A minibinder on a histidine kinase: what each substitution does

The only histidine in this target's sequence sits on the face where a small three-helix binder is docked. Histidine kinases are signalling proteins that pass phosphate groups through a histidine. Around this one, the site mixes leucines and alanines with acidic side chains and an arginine, so a binder has to satisfy both greasy and charged neighbours. The target is a histidine kinase from Desulfobulbaceae, possibly one domain of it.

Target sequence: MKDLQWNREFALEQAGEDEELLAELLELLISASGADLARIKQGYQEQDAGKMADAAHSIKGAAASLGIEEFRQTASALEQAGRSGDLAGAFALLPALEDIISQLADLK

Starting binder, 70 residues: MRRRRRRLLRLIIDTAKESPFAEEVEKALEKVESPRQLKAVLGLLIAAFSGENPEIAAAFYELYEEAEEE

The predicted pose of the binder on its target:
């Protein structure tokens, strides 16, 4: 099993050492990321690389706030591809991004 | 709940209520006991809206600054 690395200590510090708040912040991240993933897919269908980049930017920021570096890096790569107008490059990163999102529930 | 914190929490909830994760925001806010924890929720919201809804992210940022003054 490939383990998604999580700087849990950083995230817990942000939550004021409150395990229940941390769990709720993770739930918020999961839900927000799911919405952003849907927008990335919609952006590809519309051939709108900017929409893909905008949604990826939101994922990047949220992932950074909770210390999930691989998530941040993958979202950043998708954002960069979208900003450059590289629809194919951005689309190629979707499977990796989706796989990471599917693993977030396992962090709980 | 005290008047200032109650006002801030209501504003955050109202700002987020049209989002697909409004329920998660409310649940997280129920756990908030300190300004640091409030800023943690707001920081995540600022990030989550920053790419698609910069006006909403800016509204959360103003609330974030107000929370720092507590």
């Amino acid at each position: 099993m490939k383990d998604l690395q999580w700087n849990r200590e950083f995230a817990l510090e942000q939550a004021g050492e409150d395990e229940e708040l941390l769990a709720e912040l993770l739930e918020l991240l999961i839900s927000a990321s799911g919405a952003d993933l849907a927008r990335i897919k919609q952006g590809y269908q519309e051939q709108d690389a900017g929409k893909m980049a905008d949604a990826a930017h939101s994922i990047k920021g949220a992932a950074a706030s909770l210390g999930i570096e691989e998530f941040r890096q993958t979202a950043s790569a998708l954002e960069q591809a979208g900003r450059s107008g590289d629809l194919a490059g951005a689309f190629a990163l979707l499977p990796a991004l989706e796989d990471i999102i599917s693993q977030l529930a396992d962090l709980k | 709940m005290r008047r200032r914190r109650r006002r801030l929490l209501r504003l955050i909830i109202d700002t987020a209520k049209e989002s697909p994760f409004a329920e998660e925001v409310e649940k997280a806010l129920e756990k908030v006991e300190s300004p640091r924890q409030l800023k943690a929720v707001l920081g995540l919201l600022i990030a989550a809206f920053s790419g698609e809804n910069p006006e909403i992210a800016a509204a959360f940022y103003e609330l974030y600054e107000e929370a720092e003054e507590e």

All structures here are computed, and each effect comes from comparing how a structure prediction model rates the interfaces; nothing was measured. Each mutant is compared with the incumbent, the best design so far.

In the starting model, the binder's third helix runs past target His57, which hydrogen-bonds with binder Ser50. The second helix and the loop before it lie along target Leu28 and Ser31.

What happens to the starting design with Glu24Ser + Ala28Ser + Arg36Lys, two substitutions on helix 2 and one at the start of helix 3?

Prediction: computed binding goes down, and the incumbent stays. Binder Glu24 lies against target Leu28 and Ser31, Ala28 sits lightly near Leu21 and Glu24, and Arg36 forms a salt bridge with Glu13 and hydrogen-bonds to its backbone. The model doesn't place the mutant reliably, so its new contacts are unknown. Serine is shorter than glutamate, which may cost packing at position 24, but the three effects can't be separated.

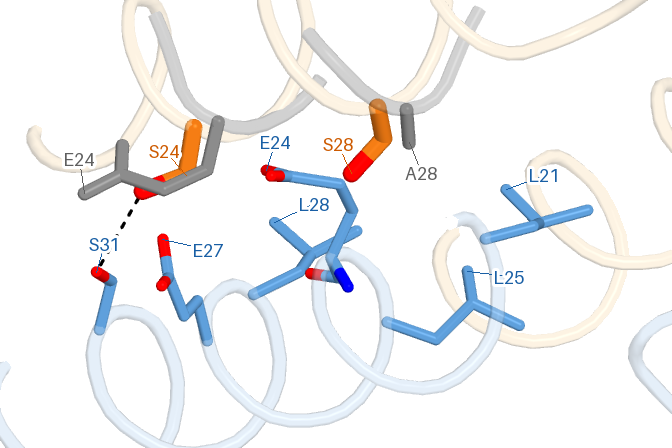
Close-up of Glu24Ser and Ala28Ser, old side chains gray and new ones orange, with target Leu21, Glu24, Leu25, Glu27, Leu28 and Ser31 in blue. Each close-up shows one of several predicted models, with close polar atoms joined by dashes; the text follows the consensus of the predictions, so the two can differ.

What does Glu24Asp + Leu44Lys + Gly51Gln do to the same incumbent?

Prediction: the modelled interface deteriorates by a large margin, so the incumbent is kept. Binder Leu44, in the middle of helix 3, packs against target Leu25, Leu28 and Ala62, and Gly51 gives a backbone hydrogen bond to Ser58. No dependable pose comes back for the mutant. A likely contributor is the charge of lysine at 44, which suits nonpolar neighbours poorly, though the other two substitutions may share the blame.

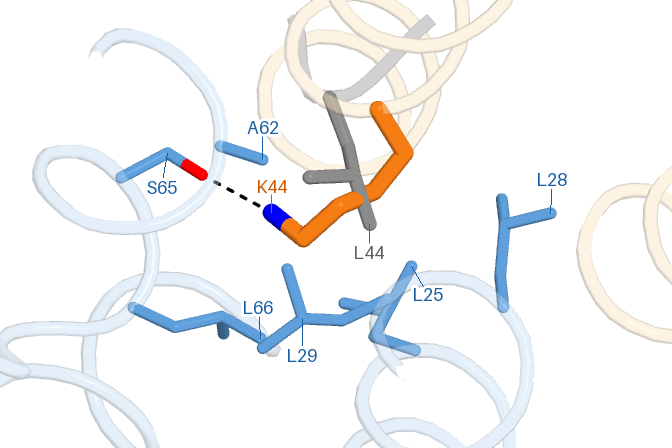
Close-up of Leu44Lys with target Leu25, Leu28, Leu29, Ala62, Ser65 and Leu66.

Ala48 is on helix 3, one turn before the helix's last contacts. What does Ala48Ser do alone?

Prediction: predicted binding is unchanged, and the incumbent stays. Ala48 makes a backbone hydrogen bond to target Ser58. In the mutant that bond is no longer seen, and Ser48 only grazes Ala32, Asp36 and Ser58. Binder Glu52 also no longer sits close to Asp36, a neighbour of the same charge. Easing that repulsion may offset the lost bond.

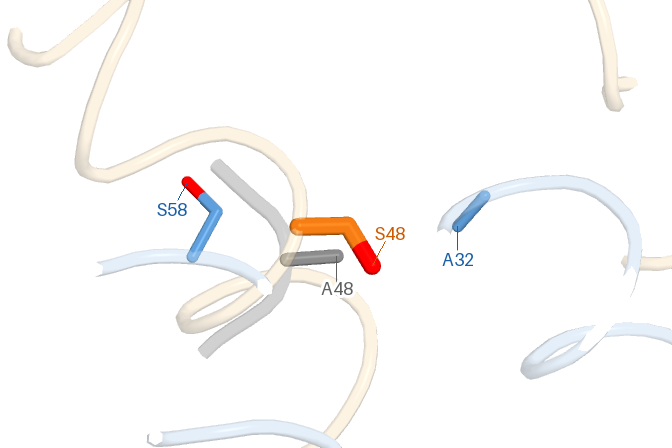
Close-up of Ala48Ser with target Ala32 and Ser58.

What about Val25Leu + Lys31Arg + Val41Thr, with two substitutions on helix 2 and one on helix 3?

Prediction: the predicted effect is strongly negative, and the incumbent holds. Val25 packs on target Leu28, Lys31 lies against Glu20, Leu21 and Glu24, and Val41 lightly meets Leu21 and Leu25. The mutant's own contacts can't be read from its uncertain model. Lysine and arginine carry the same charge, so charge alone doesn't explain the loss; threonine's added polarity beside leucines may contribute.

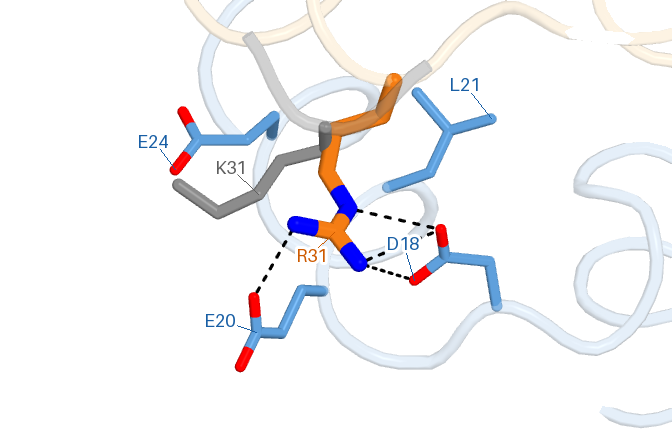
Close-up of Lys31Arg with target Asp18, Glu20, Leu21 and Glu24.

Glu52, near the end of helix 3, sits between opposite charges on the target. What does Glu52Ile do?

Prediction: there is no real change in computed binding, so the incumbent remains. Glu52 has a salt bridge with target Arg39, packs on Arg39 and Ala55, and lies uncomfortably near Asp36. Ile52 packs on Arg39, Asp54 and Ala55 instead. Losing an attraction and a repulsion together may roughly cancel out.

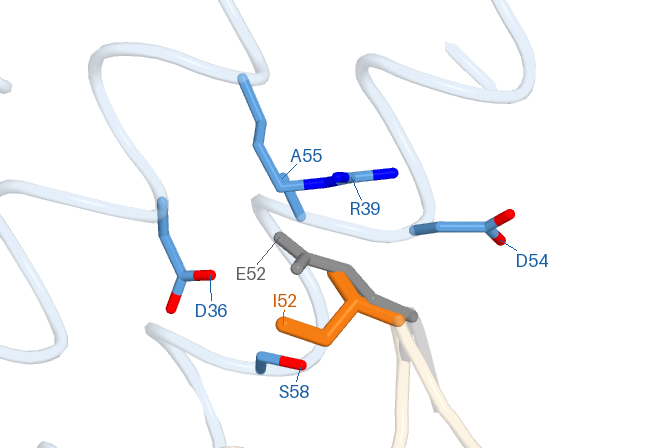
Close-up of Glu52Ile with target Asp36, Arg39, Asp54, Ala55 and Ser58.

Now three sites at once: Phe21Tyr + Val25His + Arg36Glu. How does this mutant compare?

Prediction: a large predicted loss, leaving the incumbent in place. Phe21, in the loop before helix 2, packs on target Leu28, Ser31 and Ala32; Val25 packs on Leu28; Arg36 pairs with Glu13. The mutant has no trustworthy pose. Glutamate at 36 would bring a negative charge toward target Glu13, a plausible part of the loss, but the trial doesn't isolate it.

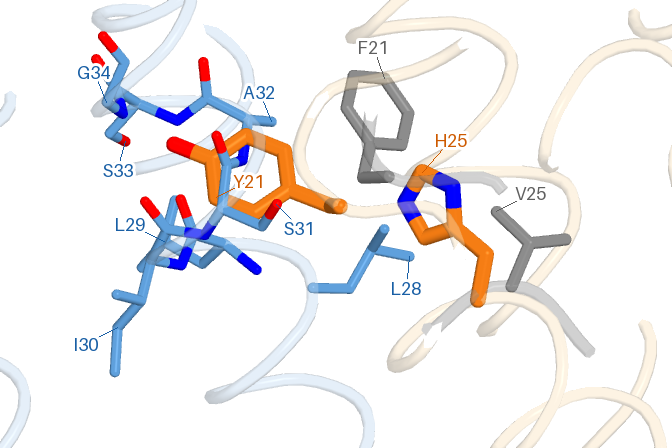
Phe21Tyr and Val25His laid onto the earlier design's pose, with target Leu28, Leu29, Ile30, Ser31, Ala32, Ser33 and Gly34.

Position 48 returns, this time with a larger nonpolar side chain. What does Ala48Val do alone?

Prediction: the modelled interface improves by a large margin, and this mutant becomes the incumbent. The backbone hydrogen bond to target Ser58 remains, and Val48 now packs on Ala32, which Ala48 did not. Because this is a single substitution, the gain belongs to it. Valine's extra nonpolar bulk probably suits the alanine opposite.

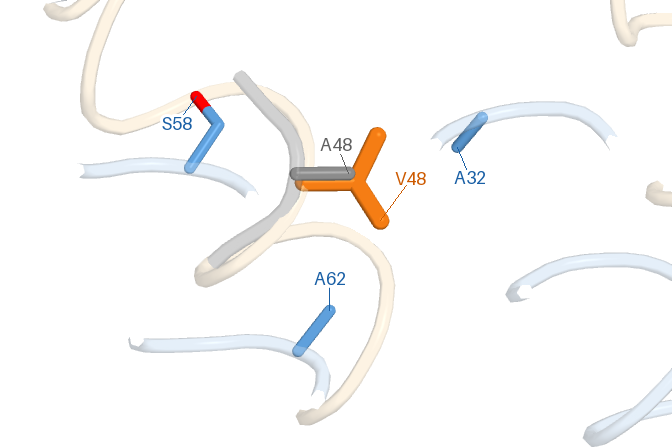
Close-up of Ala48Val with target Ala32, Ser58 and Ala62.

With Val48 in place, what does Lys27Arg do on helix 2?

Prediction: predicted binding stays about level, and the incumbent doesn't change. Lys27 only grazes target Glu24. Arg27 packs on Glu24 and forms salt bridges with Glu24 and Glu27, while binder Glu24 gains a hydrogen bond to Ser31. The opposite charges match well, yet the contacts don't explain why these additions bring no overall gain.

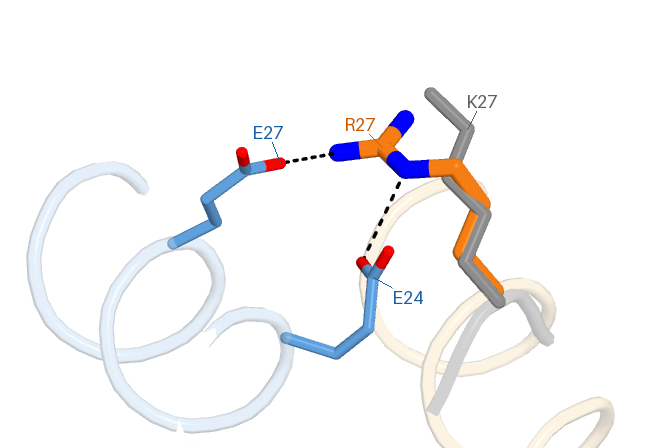
Close-up of Lys27Arg with target Glu24 and Glu27.

Can the loop aromatic be larger? Consider Phe21Trp alone.

Prediction: computed binding goes down sharply, so the incumbent with phenylalanine is kept. Phe21 packs on target Leu28 and Ala32. Trp21 touches more, namely Leu28, Ser31, Ala32 and Ala35, while binder Glu24 loses its packing on Glu27. More contacts don't mean a better interface here; tryptophan's larger size may disturb its surroundings, though the contacts don't prove it.

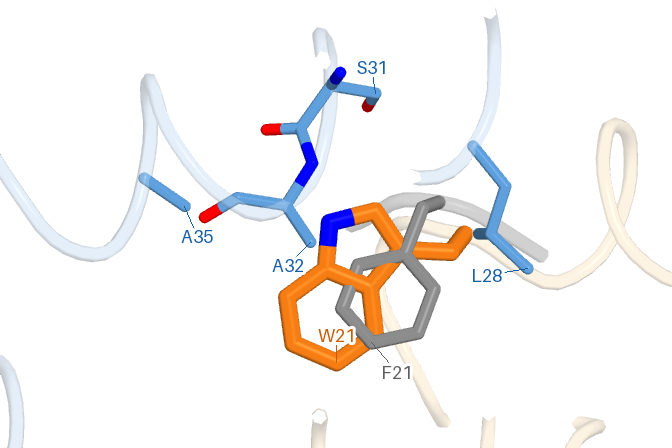
Close-up of Phe21Trp with target Leu28, Ser31, Ala32 and Ala35.

What follows from Lys27Asn + Arg36Phe + Gln37Tyr?

Prediction: the predicted effect is negative, and large; the incumbent survives. Lys27 barely meets target Glu24. Arg36 hydrogen-bonds to the backbone of Glu13 and packs on Gly16, while Gln37 hydrogen-bonds to Asp18 and packs on Leu21. The mutant's pose is too uncertain to show replacements. Phenylalanine can't supply the side-chain hydrogen bond made at 36, which may matter, but the three substitutions arrive together.

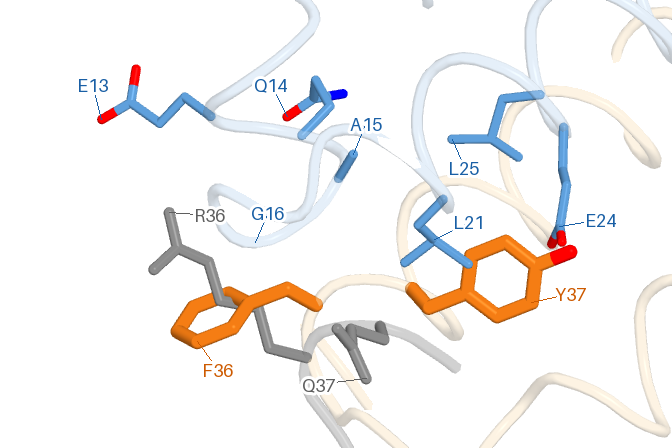
Close-up of Arg36Phe and Gln37Tyr with target Glu13, Gln14, Ala15, Gly16, Leu21, Glu24 and Leu25.

How does the incumbent take Ala40Trp + Val48Gln + Glu52Lys, all on helix 3?

Prediction: the modelled interface deteriorates greatly, and the incumbent stays. Ala40 lightly meets target Gln14, Ala15 and Leu25, Val48 packs on Ala32 and keeps its backbone bond to Ser58, and Glu52 pairs with Arg39. The mutant has no reliable pose. Tryptophan is far larger than alanine and may not fit at 40, but the loss can't be assigned to one substitution.

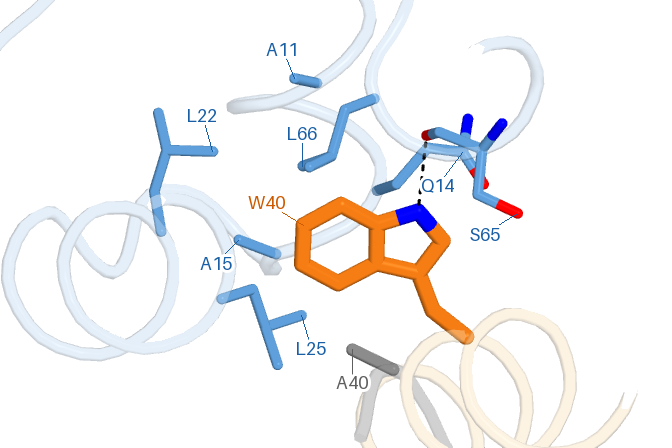
Close-up of Ala40Trp with target Ala11, Gln14, Ala15, Leu22, Leu25, Ser65 and Leu66.

Another helix 3 set: Arg36Gln + Ala47Gly + Glu52Arg. What is its effect?

Prediction: a clear predicted gain, and this mutant is the new incumbent. Arg36 hydrogen-bonds to the backbone of target Glu13 and packs on Gly16; Gln36 keeps the bond. Ala47 packs on Gly61 and Ala62, whereas Gly47 only grazes them, along with His57 and Ser58. Glu52 gives up its salt bridge with Arg39; Arg52 forms one with Asp36 and a backbone bond to Ser58, but sits near the like charge of Arg39. Elsewhere, binder Gln37 bonds to the backbone of Ala15, Ala40 packs on Gln14, and Val41 packs on Leu25. The opposite charges of Arg52 and Asp36 may help, but credit stays shared.

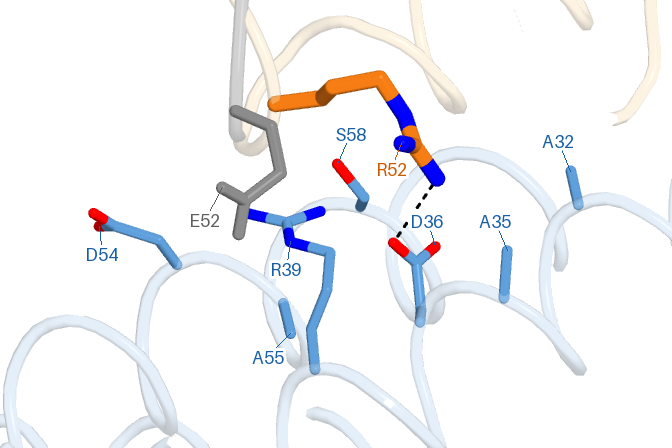
Close-up of Glu52Arg with target Ala32, Ala35, Asp36, Arg39, Asp54, Ala55 and Ser58.

What does Leu9Ile + Glu24Leu + Lys27Arg do to this incumbent?

Prediction: predicted binding is improved, plainly, and the mutant becomes the incumbent. Position 9, on helix 1, has no steady target contact before or after. Glu24 packs on target Glu27, Leu28 and Ser31; Leu24 keeps Glu27 and Leu28. Arg27 again gains packing on Glu24 and salt bridges with Glu24 and Glu27. Since Lys27Arg alone changed little in an earlier incumbent, nonpolar Leu24 beside Leu28 may be the main help, but no mutant tests it alone.

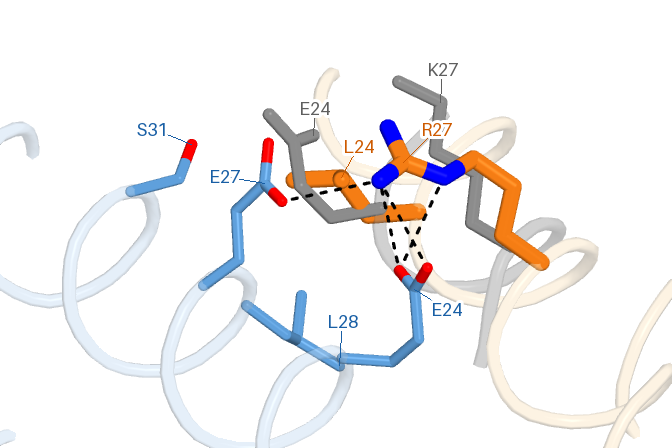
Close-up of Glu24Leu and Lys27Arg with target Glu24, Glu27, Leu28 and Ser31.

Helix 2 now carries Arg27 and Lys31. What happens with Arg27Leu + Lys31Asp + Phe49Met?

Prediction: computed binding is reduced, and the incumbent stays. Leu27 loses the salt bridges and only grazes target Glu24. Lys31 packs on Glu20, Leu21 and Glu24; Asp31 still meets Glu20 and Leu21, but its charge matches that of Glu20 and Glu24. Position 49 touches Ser58 lightly either way. Replacing positive charge with neutral or negative side chains beside acidic residues probably hurts, though the shares are unknown.

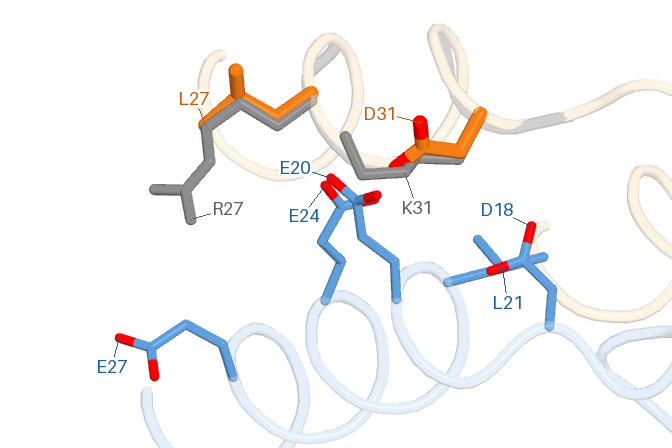
Close-up of Arg27Leu and Lys31Asp with target Asp18, Glu20, Leu21, Glu24 and Glu27.

Would a larger nonpolar side chain help at 41? Try Val41Phe alone.

Prediction: the predicted effect is negative, and the incumbent keeps valine. Both Val41 and Phe41 pack on target Leu25, but in the mutant binder Gly51 loses its backbone hydrogen bond to Arg39. Phenylalanine's bulk may shift the helix slightly, which would fit a loss farther along it.

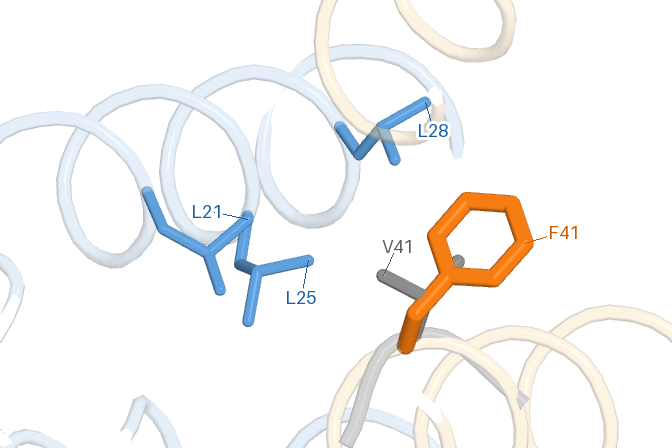
Close-up of Val41Phe with target Leu21, Leu25 and Leu28.

Last, what does Gly43Ala do on helix 3?

Prediction: predicted binding is unchanged, so the incumbent stands. Gly43 and Ala43 both just graze target Ser65. One small side chain at the margin appears to matter little.

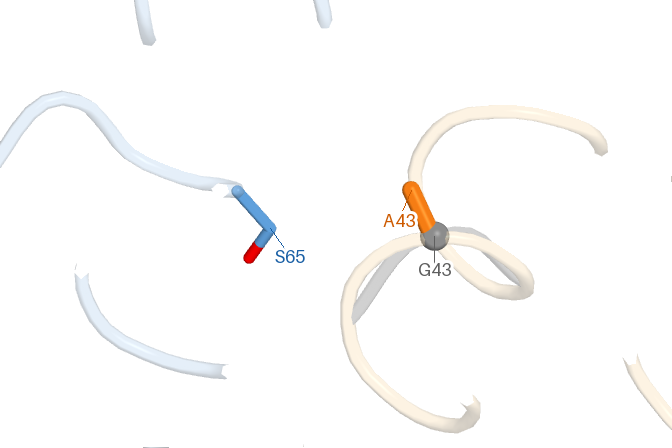
Close-up of Gly43Ala with target Ser65.

The overall best is therefore the mutant from the Leu9Ile + Glu24Leu + Lys27Arg trial, which also carries Ala48Val, Arg36Gln, Ala47Gly and Glu52Arg. Its computed interface is far better than the starting design's.

Final binder: MRRRRRRLIRLIIDTAKESPFAELVERALEKVESPQQLKAVLGLLIGVFSGRNPEIAAAFYELYEEAEEE

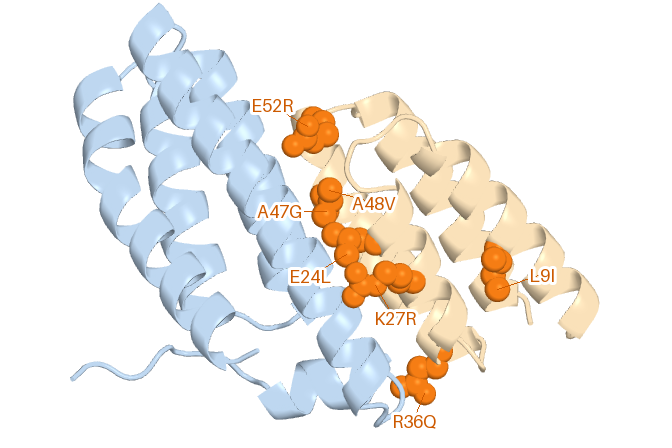
The whole final complex, target pale blue and binder pale orange, with the side chains that differ from the start as orange spheres.

What does this target want from a binder? The predictions favor a nonpolar stripe facing target Leu25, Leu28 and Ala32: Phe21, Leu24, Val41, Leu44 and Val48. Size matters within it. Valine at 48 has the clearest support, beating alanine alone, while tryptophan at 21 and phenylalanine at 41 are each predicted to cost binding. Leucine at 24 and 44 looks suitable, but its evidence comes from combined substitutions.

Around that stripe, the predictions favor side chains that answer the target's charges. Positive residues at 27 and 31 face Glu20, Glu24 and Glu27, although arginine offers no clear advantage over lysine at 27. Arginine at 52 can pair with Asp36, and glutamine at 36 can hold the backbone of Glu13; both came in a winning set, so neither is proven alone. Gln37 reaches the backbone of Ala15, and Gly51 bonds through its own backbone to Arg39 and Ser58.

The predictions advise against negative charge at 31 or 36, lysine at 44, and bulky aromatics at 40, with some doubt because each was tried in company. They also warn against judging a substitution by its number of contacts: Phe21Trp gained neighbours and still lost.